User: The target is a DUF317 domain-containing protein from Streptosporangiales, possibly just one domain of it.

Target sequence: MASGFTGERRVHLEALAELLPAYGLVSRMVGAEDPVLWVWHPRTARQTIVFATPSNDGWQLLWSPGGQGAANDLERAAIALRRTLAVDEPDHSDNPDNSDHPDHPDHPGRSG

Starting antibody Fv: VH: EVQLQQFGAELVKPGASVKISCKASGYTFEGFQMDWVKQSHGKSLEWIGDIFPHRGYKVYNQKFKGKATLTVDKSSSTAYMELRSLTSEDTAIYYCARMAGGGADHWGQGTSVTVSS VL: DIVMTQSPSSLSVSAGEKVTMSCKSSQSLFLKSQGVNFLAWYQQKPGQPPKLLISGASNRASGVPDRFTGSGSGTDFTLTISSVQAEDLAVYYCQNIASDPLTFGAGTKLELK

Backbone model:
């Protein structure tokens, strides 16, 4: 799973990184053998990690919360990242939400 | 509002291990990396590594691979660092710090680890 | 590893004076694709953890007084305190944020006399 995909994973993440400044986002490659892209919004201070993974439909870009984009459409991925990181939302940790997380039996997780 | 709680001191014997905790509050724990920093007596700061709580992704300074192990417990918003095979060279203050994109914007008070026979 | 070199190692100045300290990196911290210098400055007062002063080489962190100014680019960076106050007694550290490991300089100790 590692060396052959590492080079391709890096290429996709670097291509995203080159595009992100046009969307007001800053990023940095992290990790040498298992690279990820650290992305943050300098104004809101929100940040996430973008993970690149192969799939049946080509390479996908994944981030929290619930973000996904295709590596062959980096502009849509950048727009989605900006939406994720530009939002100045109230802190969800004030809500007692953990009784419903997916590790609990017979209780479906809640997406935010 | 943002707080990183560390306990103040650990006295341990050479060869032992110690596990240091850093409990976060006042922000979304999974939204920021947690960095660990060593400060030996009267010395500069050394970056040990960081952990991305969302997926548990870790990056270590090569100097600390095999010495430090970083973990998180997302349900309690707590980051941990375990130091193994302690020697006198490990005597230091160990900080946790919340890393934002531009730098570590909040720090714990530090845990003083003293390795003494 | 990027080596961060701070100078001088210590300074002794009177309150109200202007202070300038240097941080030099062994590699450029300016990432052209990002348009950002990945350099942070911290203040560590005696008995306290470090506190972020400056991010991106020149952006003051929230709550940091205007007397603190970060400048420079690439490999040469400067922290300036325009009129030193008694509460500024501290060690000042710079940190490479550009690439792992995220190395610190050895610090500049500011003493008031």
């Amino acid at each position: 799973m590692a060396s052959g995909f590492t080079g391709e994973r890096r290429v996709h993440l670097e291509a995203l990184a080159e595009l992100l400044p046009a969307y007001g986002l800053v990023s940095r490659m992290v990790g040498a053998e298992d690279p990820v892209l650290w992305v943050w919004h300098p104004r809101t201070a929100r940040q996430t990690i973008v993970f690149a993974t192969p799939s049946n439909d080509g390479w996908q870009l994944l981030w929290s919360p619930g973000g996904q984009g295709a590596a062959n459409d980096l502009e849509r991925a950048a727009i989605a990242l900006r939406r994720t990181l530009a939002v100045d939302e109230p802190d969800h940790s004030d809500n007692p939400d953990n009784s419903d997380h997916p590790d609990h039996p017979d209780h479906p997780g809640r997406s935010g | 509002e943002v707080q990183l709680q560390q306990f103040g001191a650990e006295l341990v014997k050479p060869g032992a291990s110690v596990k240091i905790s850093c409990k976060a509050s006042g922000y979304t724990f999974e939204g920021f990396q947690m960095d660990w920093v060593k400060q030996s007596h009267g010395k500069s700061l050394e970056w040990i590594g960081d952990i991305f709580p969302h997926r548990g992704y870790k990056v270590y300074n090569q100097k600390f691979k095999g010495k430090a192990t970083l973990t998180v417990d997302k349900s309690s918003s707590t980051a941990y660092m375990e130091l193994r095979s302690l020697t006198s060279e490990d005597t230091a203050i160990y900080y946790c710090a919340r890393m934002a994109g531009g730098g570590a914007d909040h720090w714990g008070q530090g845990t003083s680890v003293t390795v003494s026979s | 590893d990027i080596v961060m070199t701070q100078s001088p190692s210590s300074l002794s100045v009177s309150a109200g004076e202007k202070v300038t300290m240097s941080c030099k990196s062994s590699q450029s911290l300016f990432l052209k694709s990002q348009g950002v210098n990945f350099l942070a400055w911290y203040q560590q007062k005696p008995g306290q953890p470090p506190k972020l002063l400056i991010s991106g080489a020149s952006n003051r962190a929230s709550g940091v007084p205007d007397r603190f100014t970060g400048s420079g680019s690439g490999t040469d960076f400067t922290l300036t305190i325009s009129s030193v106050q008694a509460e500024d007694l501290a060690v000042y550290y710079c940190q490479n944020i550009a690439s792992d490991p995220l190395t610190f300089g050895a610090g500049t100790k500011l003493e008031l006399k």

What is the site like?

Reply: It centres on strands bearing aromatic, aliphatic and polar side chains, bordered by a helix and loops. All structures and outcomes here are computed predictions, not measurements. Antibody residues carry a heavy-chain or light-chain label and are numbered sequentially along each chain; unlabelled residues are the target's.

User: Does light-chain F38K hurt or help predicted binding?

Reply: It hurts badly. Light-chain Phe38 lies against Val26 and Arg28, whereas the lysine variant has no reliable pose. Losing the ring and putting a positive charge near arginine are both plausible causes. The start remains the working design.

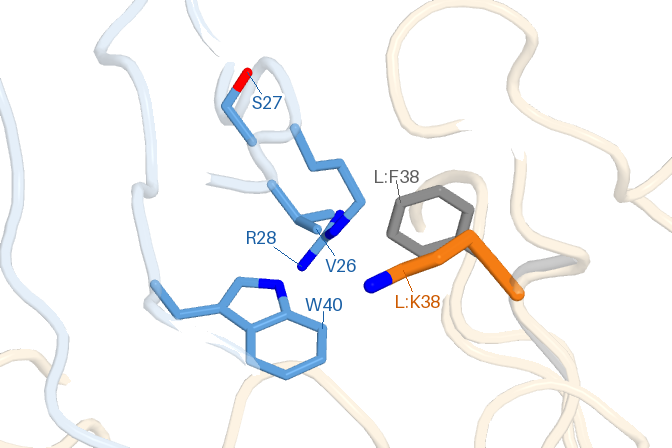
Light-chain F38K overlaid on the earlier pose near Val26 and Arg28, with the old side chain gray, the new orange and target residues blue. Here and below, any dashes link polar atoms that lie close in one sampled model; only those that persist from model to model count as bonds in the text.

User: Is heavy-chain Y57S predicted to outperform the working design?

Reply: No, it falls far short. Heavy-chain Tyr57 hydrogen-bonds to the Val30 and Asp34 backbones and rests against Asp34 and Val36. Serine keeps a hydroxyl but probably lacks the reach, and the model cannot place this variant confidently.

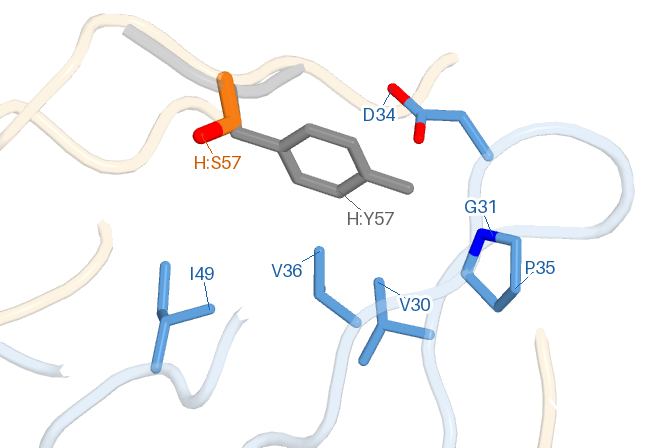
Heavy-chain Y57S overlaid on the earlier pose near Val30, Asp34 and Val36.

User: Does heavy-chain F32L leave the target more firmly bound in the model?

Reply: No, less firmly, so it is dropped. Leucine meets Gln47 just as phenylalanine does, but heavy-chain Val59 loses touch with Val30. The local contacts offer little explanation.

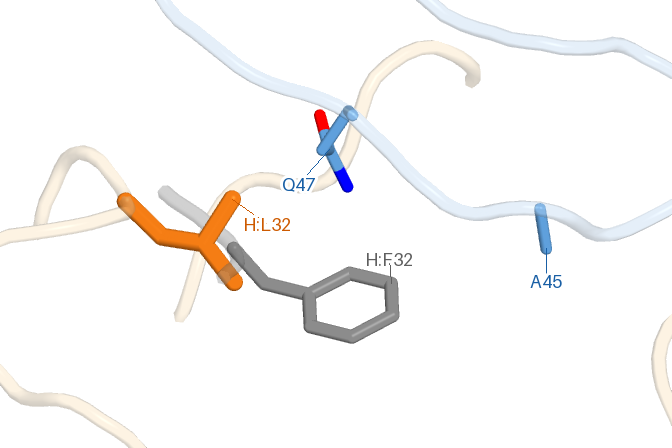
Heavy-chain F32L beside Ala45 and Gln47.

User: Would light-chain Q34F be expected to help or hurt?

Reply: It hurts greatly. Light-chain Gln34 hydrogen-bonds to Ser27 and to the backbones of Ala17 and Ser27. A phenyl ring cannot make such bonds, which may be why no convincing pose emerges.

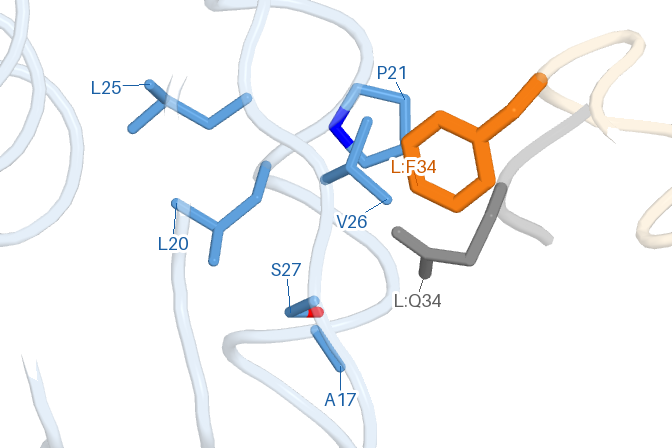
Light-chain Q34F overlaid on the earlier pose near Ala17 and Ser27.

User: Is it correct that heavy-chain R55I beats the working design in the predictions?

Reply: Correct, and it becomes the working design. The arginine only grazes Leu62, while isoleucine settles against Phe51. A branched hydrocarbon probably suits that aromatic surface better than a long, charged side chain. The gain comes despite lost packing of heavy-chain Tyr57 on Asp34 and light-chain Val36 on Val26.

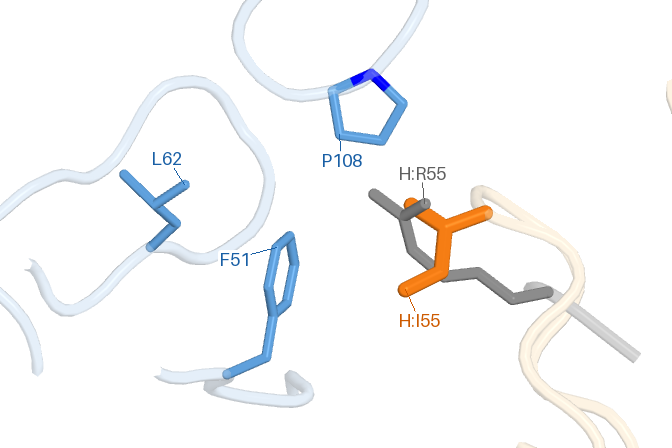
Heavy-chain R55I near Phe51 and Leu62.

User: I'm curious whether heavy-chain G101S gives a firmer modelled grip.

Reply: No, a weaker one. The glycine skims Trp38, Trp40 and Gln47. Serine presses against Trp40, but the pose shifts and heavy-chain Thr28 loses a hydrogen bond to Glu89. There may be little room for a side chain here.

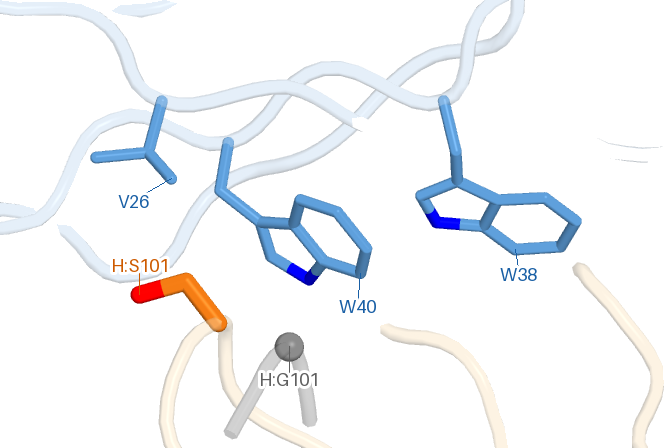
Heavy-chain G101S near Trp38 and Trp40.

User: What does heavy-chain Y57E do to predicted binding?

Reply: It hurts severely, leaving no dependable pose. In the working design, heavy-chain Tyr57 bonds to the Asp34 backbone and covers Val36. Glutamate removes the ring and brings a negative charge toward aspartate, both likely drawbacks.

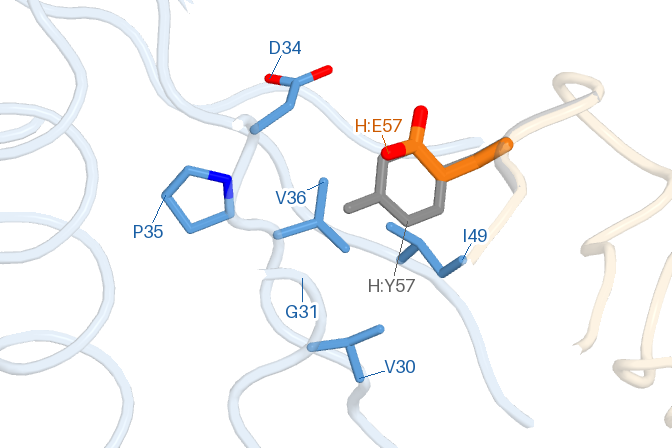
Heavy-chain Y57E overlaid on the earlier pose near Asp34 and Val36.

User: Does heavy-chain Y57G come out ahead in the model?

Reply: No, far behind, again without a trustworthy pose. Glycine has no side chain to reach Asp34 or Val36. Since serine, glutamate and glycine all fare poorly, losing the tyrosine itself seems the shared cause.

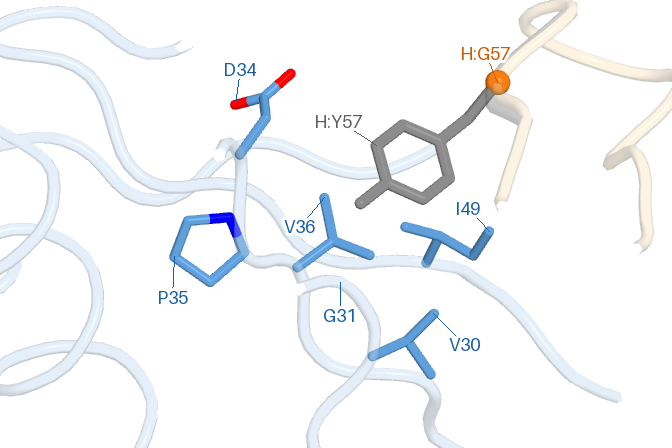
Heavy-chain Y57G overlaid on the earlier pose near Asp34 and Val36.

User: Is the target predicted to be held more tightly with light-chain Q34S?

Reply: No, less tightly. Serine keeps the bond to the Ser27 backbone but gives up glutamine's other contacts with Ser27 and Ala17. The pose moves, and the bond from heavy-chain Thr28 to Glu89 disappears. Length as well as polarity appears to matter.

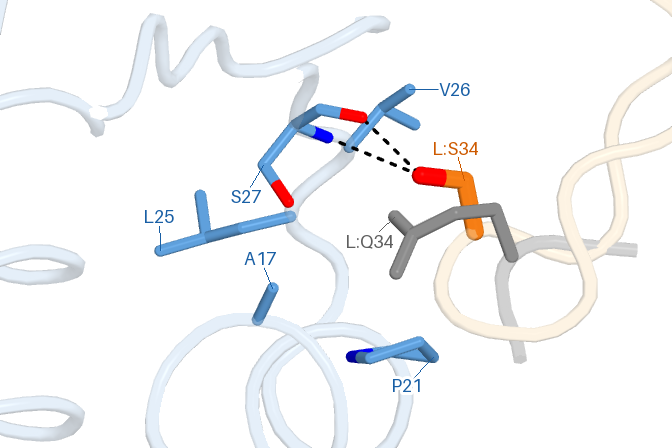
Light-chain Q34S near Ala17 and Ser27.

User: Does heavy-chain Q33M hurt or help computed binding?

Reply: It helps, and joins the working design. Methionine lies against Trp38 as glutamine does and adds a hydrogen bond from its backbone to Gln47, while heavy-chain Ile55 gains contact with Ile49. A flexible, nonpolar side chain plausibly fits this hydrophobic patch better.

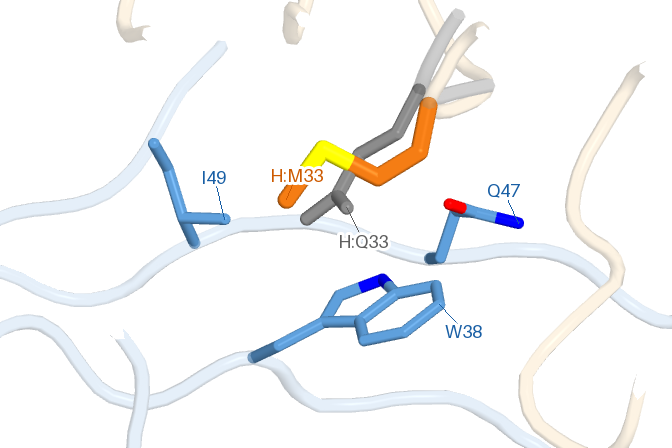
Heavy-chain Q33M among Trp38, Gln47 and Ile49.

User: Is it fair to expect light-chain D100L to outperform that design?

Reply: No, it is predicted to underperform. The aspartate forms a salt bridge with Arg28, whereas leucine merely brushes Arg28, Val30 and Gly31. Heavy-chain Met33 gains Ile49, but packing is lost elsewhere, including that of light-chain Phe38 on Arg28. The charge pair probably steadies this region.

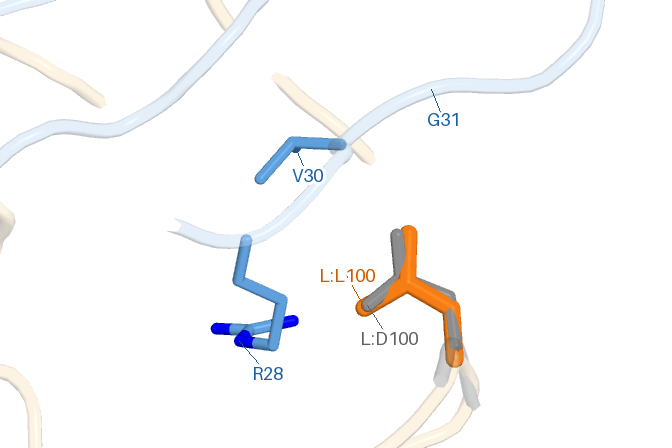
Light-chain D100L near Arg28, Val30 and Gly31.

User: Does heavy-chain F52W + light-chain F38L + light-chain I97L firm up modelled binding?

Reply: No, it weakens it greatly. The tryptophan adds Gln47 to the existing contacts with Thr48 and Ile49. Light-chain Leu38 keeps Arg28 and Trp40 but loses Val26, and light-chain Leu97 preserves the backbone bond to Arg28. Heavy-chain Ile55 also leaves Ile49, and heavy-chain Tyr57 leaves Phe51. Disturbed packing may be responsible, but no single replacement can be blamed.

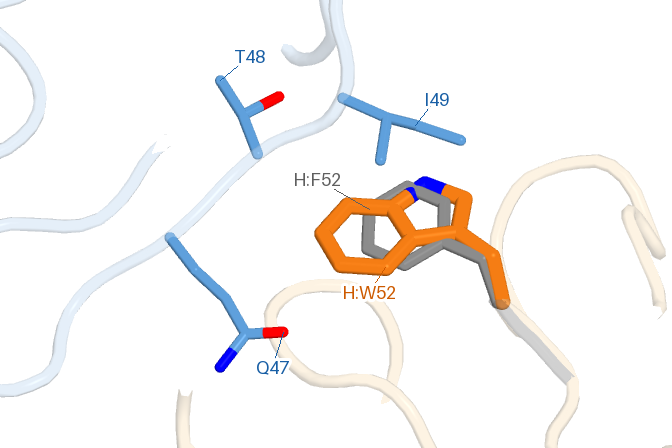
Heavy-chain F52W near Gln47, Thr48 and Ile49, with the old binder overlaid on the new pose.

User: Is heavy-chain F52N a predicted help or hindrance?

Reply: A major hindrance. Heavy-chain Phe52 covers Thr48 and Ile49, and with asparagine the model finds no secure pose. A small polar amide is probably a poor substitute for that broad nonpolar face.

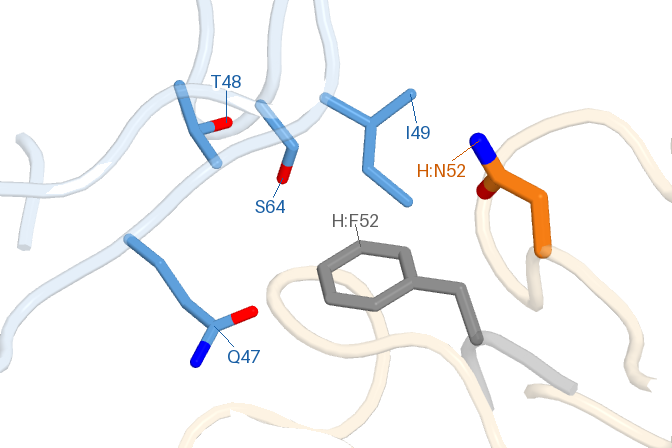
Heavy-chain F52N near Thr48 and Ile49.

User: Does heavy-chain G31H+F32L+A100N outperform the working design in the predictions?

Reply: It does, and all three replacements are carried forward. Where glycine hardly reaches Gln47, histidine lies against Arg46, hydrogen-bonds to Asp88 and pairs backbone to backbone with Gln47. Heavy-chain Leu32 keeps the contacts with Ala45 and Gln47, and heavy-chain Asn100, like the alanine, touches the target only lightly. Heavy-chain Phe52 gains Gln47 and heavy-chain His54 gains Pro65, though heavy-chain Tyr57 loses its bond to Asp34.

The histidine is a tempting explanation, especially as heavy-chain F32L alone does worse in the starting design, but no variant isolates its effect.

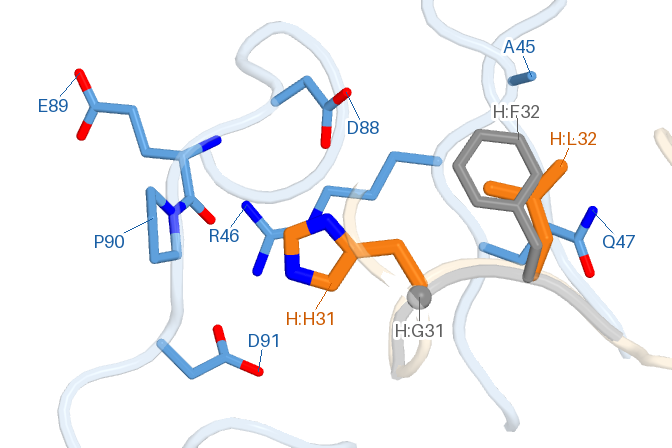
Heavy-chain G31H+F32L near Arg46, Gln47 and Asp88, with the old binder overlaid on the new pose.

User: Is the target expected to be bound more firmly with heavy-chain L32M?

Reply: No, about as firmly, so leucine stays. Both side chains rest on Ala45 and Gln47, suggesting that either nonpolar shape serves in this setting.

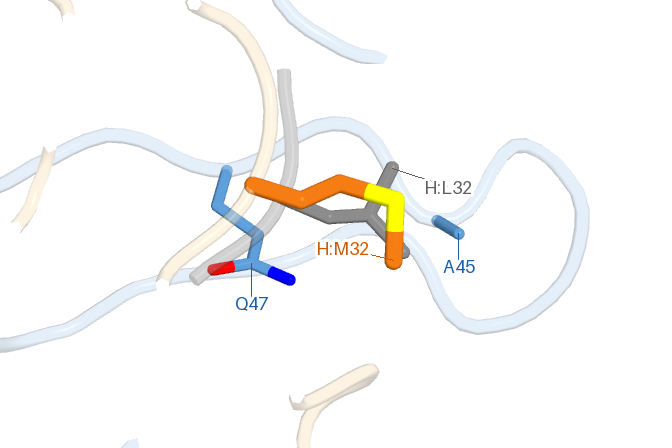
Heavy-chain L32M beside Ala45 and Gln47.

User: Does heavy-chain G56R+M99F+G101S help or hurt predicted binding?

Reply: It hurts. Heavy-chain position 56 makes no lasting target contact with either residue. Heavy-chain Phe99 keeps methionine's packing on Trp38 and backbone bond to Gln47, adding Trp40, and heavy-chain Ser101 bonds to the Pro42 backbone. These added contacts do not explain the decline. The serine is a suspect, since it also hurts alone, but the effects cannot be separated here.

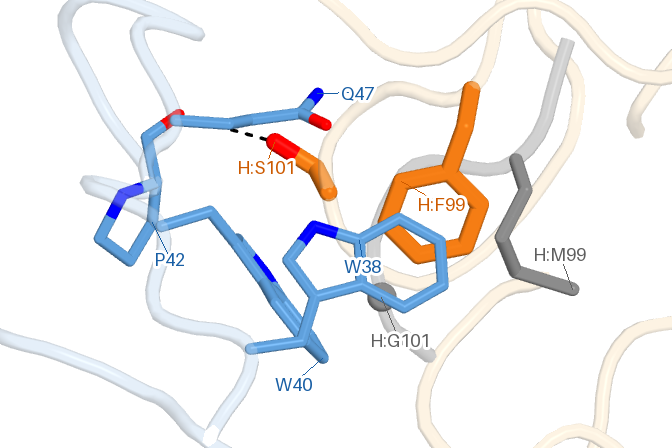
Heavy-chain M99F+G101S near Trp38, Trp40, Pro42 and Gln47.

User: Which design is best overall?

Reply: The one with heavy-chain G31H+F32L+Q33M+R55I+A100N and an unchanged light chain. It is predicted to bind far better than the start, with a confidently modelled interface.

Final sequence: VH: EVQLQQFGAELVKPGASVKISCKASGYTFEHLMMDWVKQSHGKSLEWIGDIFPHIGYKVYNQKFKGKATLTVDKSSSTAYMELRSLTSEDTAIYYCARMNGGGADHWGQGTSVTVSS VL: DIVMTQSPSSLSVSAGEKVTMSCKSSQSLFLKSQGVNFLAWYQQKPGQPPKLLISGASNRASGVPDRFTGSGSGTDFTLTISSVQAEDLAVYYCQNIASDPLTFGAGTKLELK

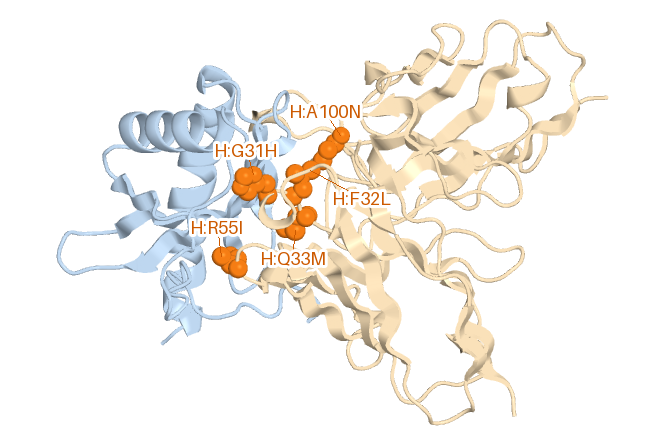
The final complex, with the target pale blue, the binder pale orange and side chains that differ from the start as orange spheres.

User: What does this target want from a binder?

Reply: The predictions favor nonpolar cover over Trp38, Ile49 and Phe51, supplied by heavy-chain Met33, Met99 and Ile55 together with the rings of heavy-chain Phe52 and Tyr57. Gln47 takes hydrogen bonds from the heavy-chain backbone, with leucine or methionine alongside at heavy-chain position 32. Heavy-chain His31 and His54 reach Asp88, Ser64 and Asp91, though their individual worth is untested.

On the light chain, the predictions favor phenylalanine at 38 over Val26 and Arg28, glutamine at 34 spanning Ala17 and Ser27, and aspartate at 100 pairing with Arg28. They disfavor trading the key aromatic rings for small or charged residues, shortening that glutamine or making it aromatic, removing the salt bridge, and putting serine in place of heavy-chain Gly101.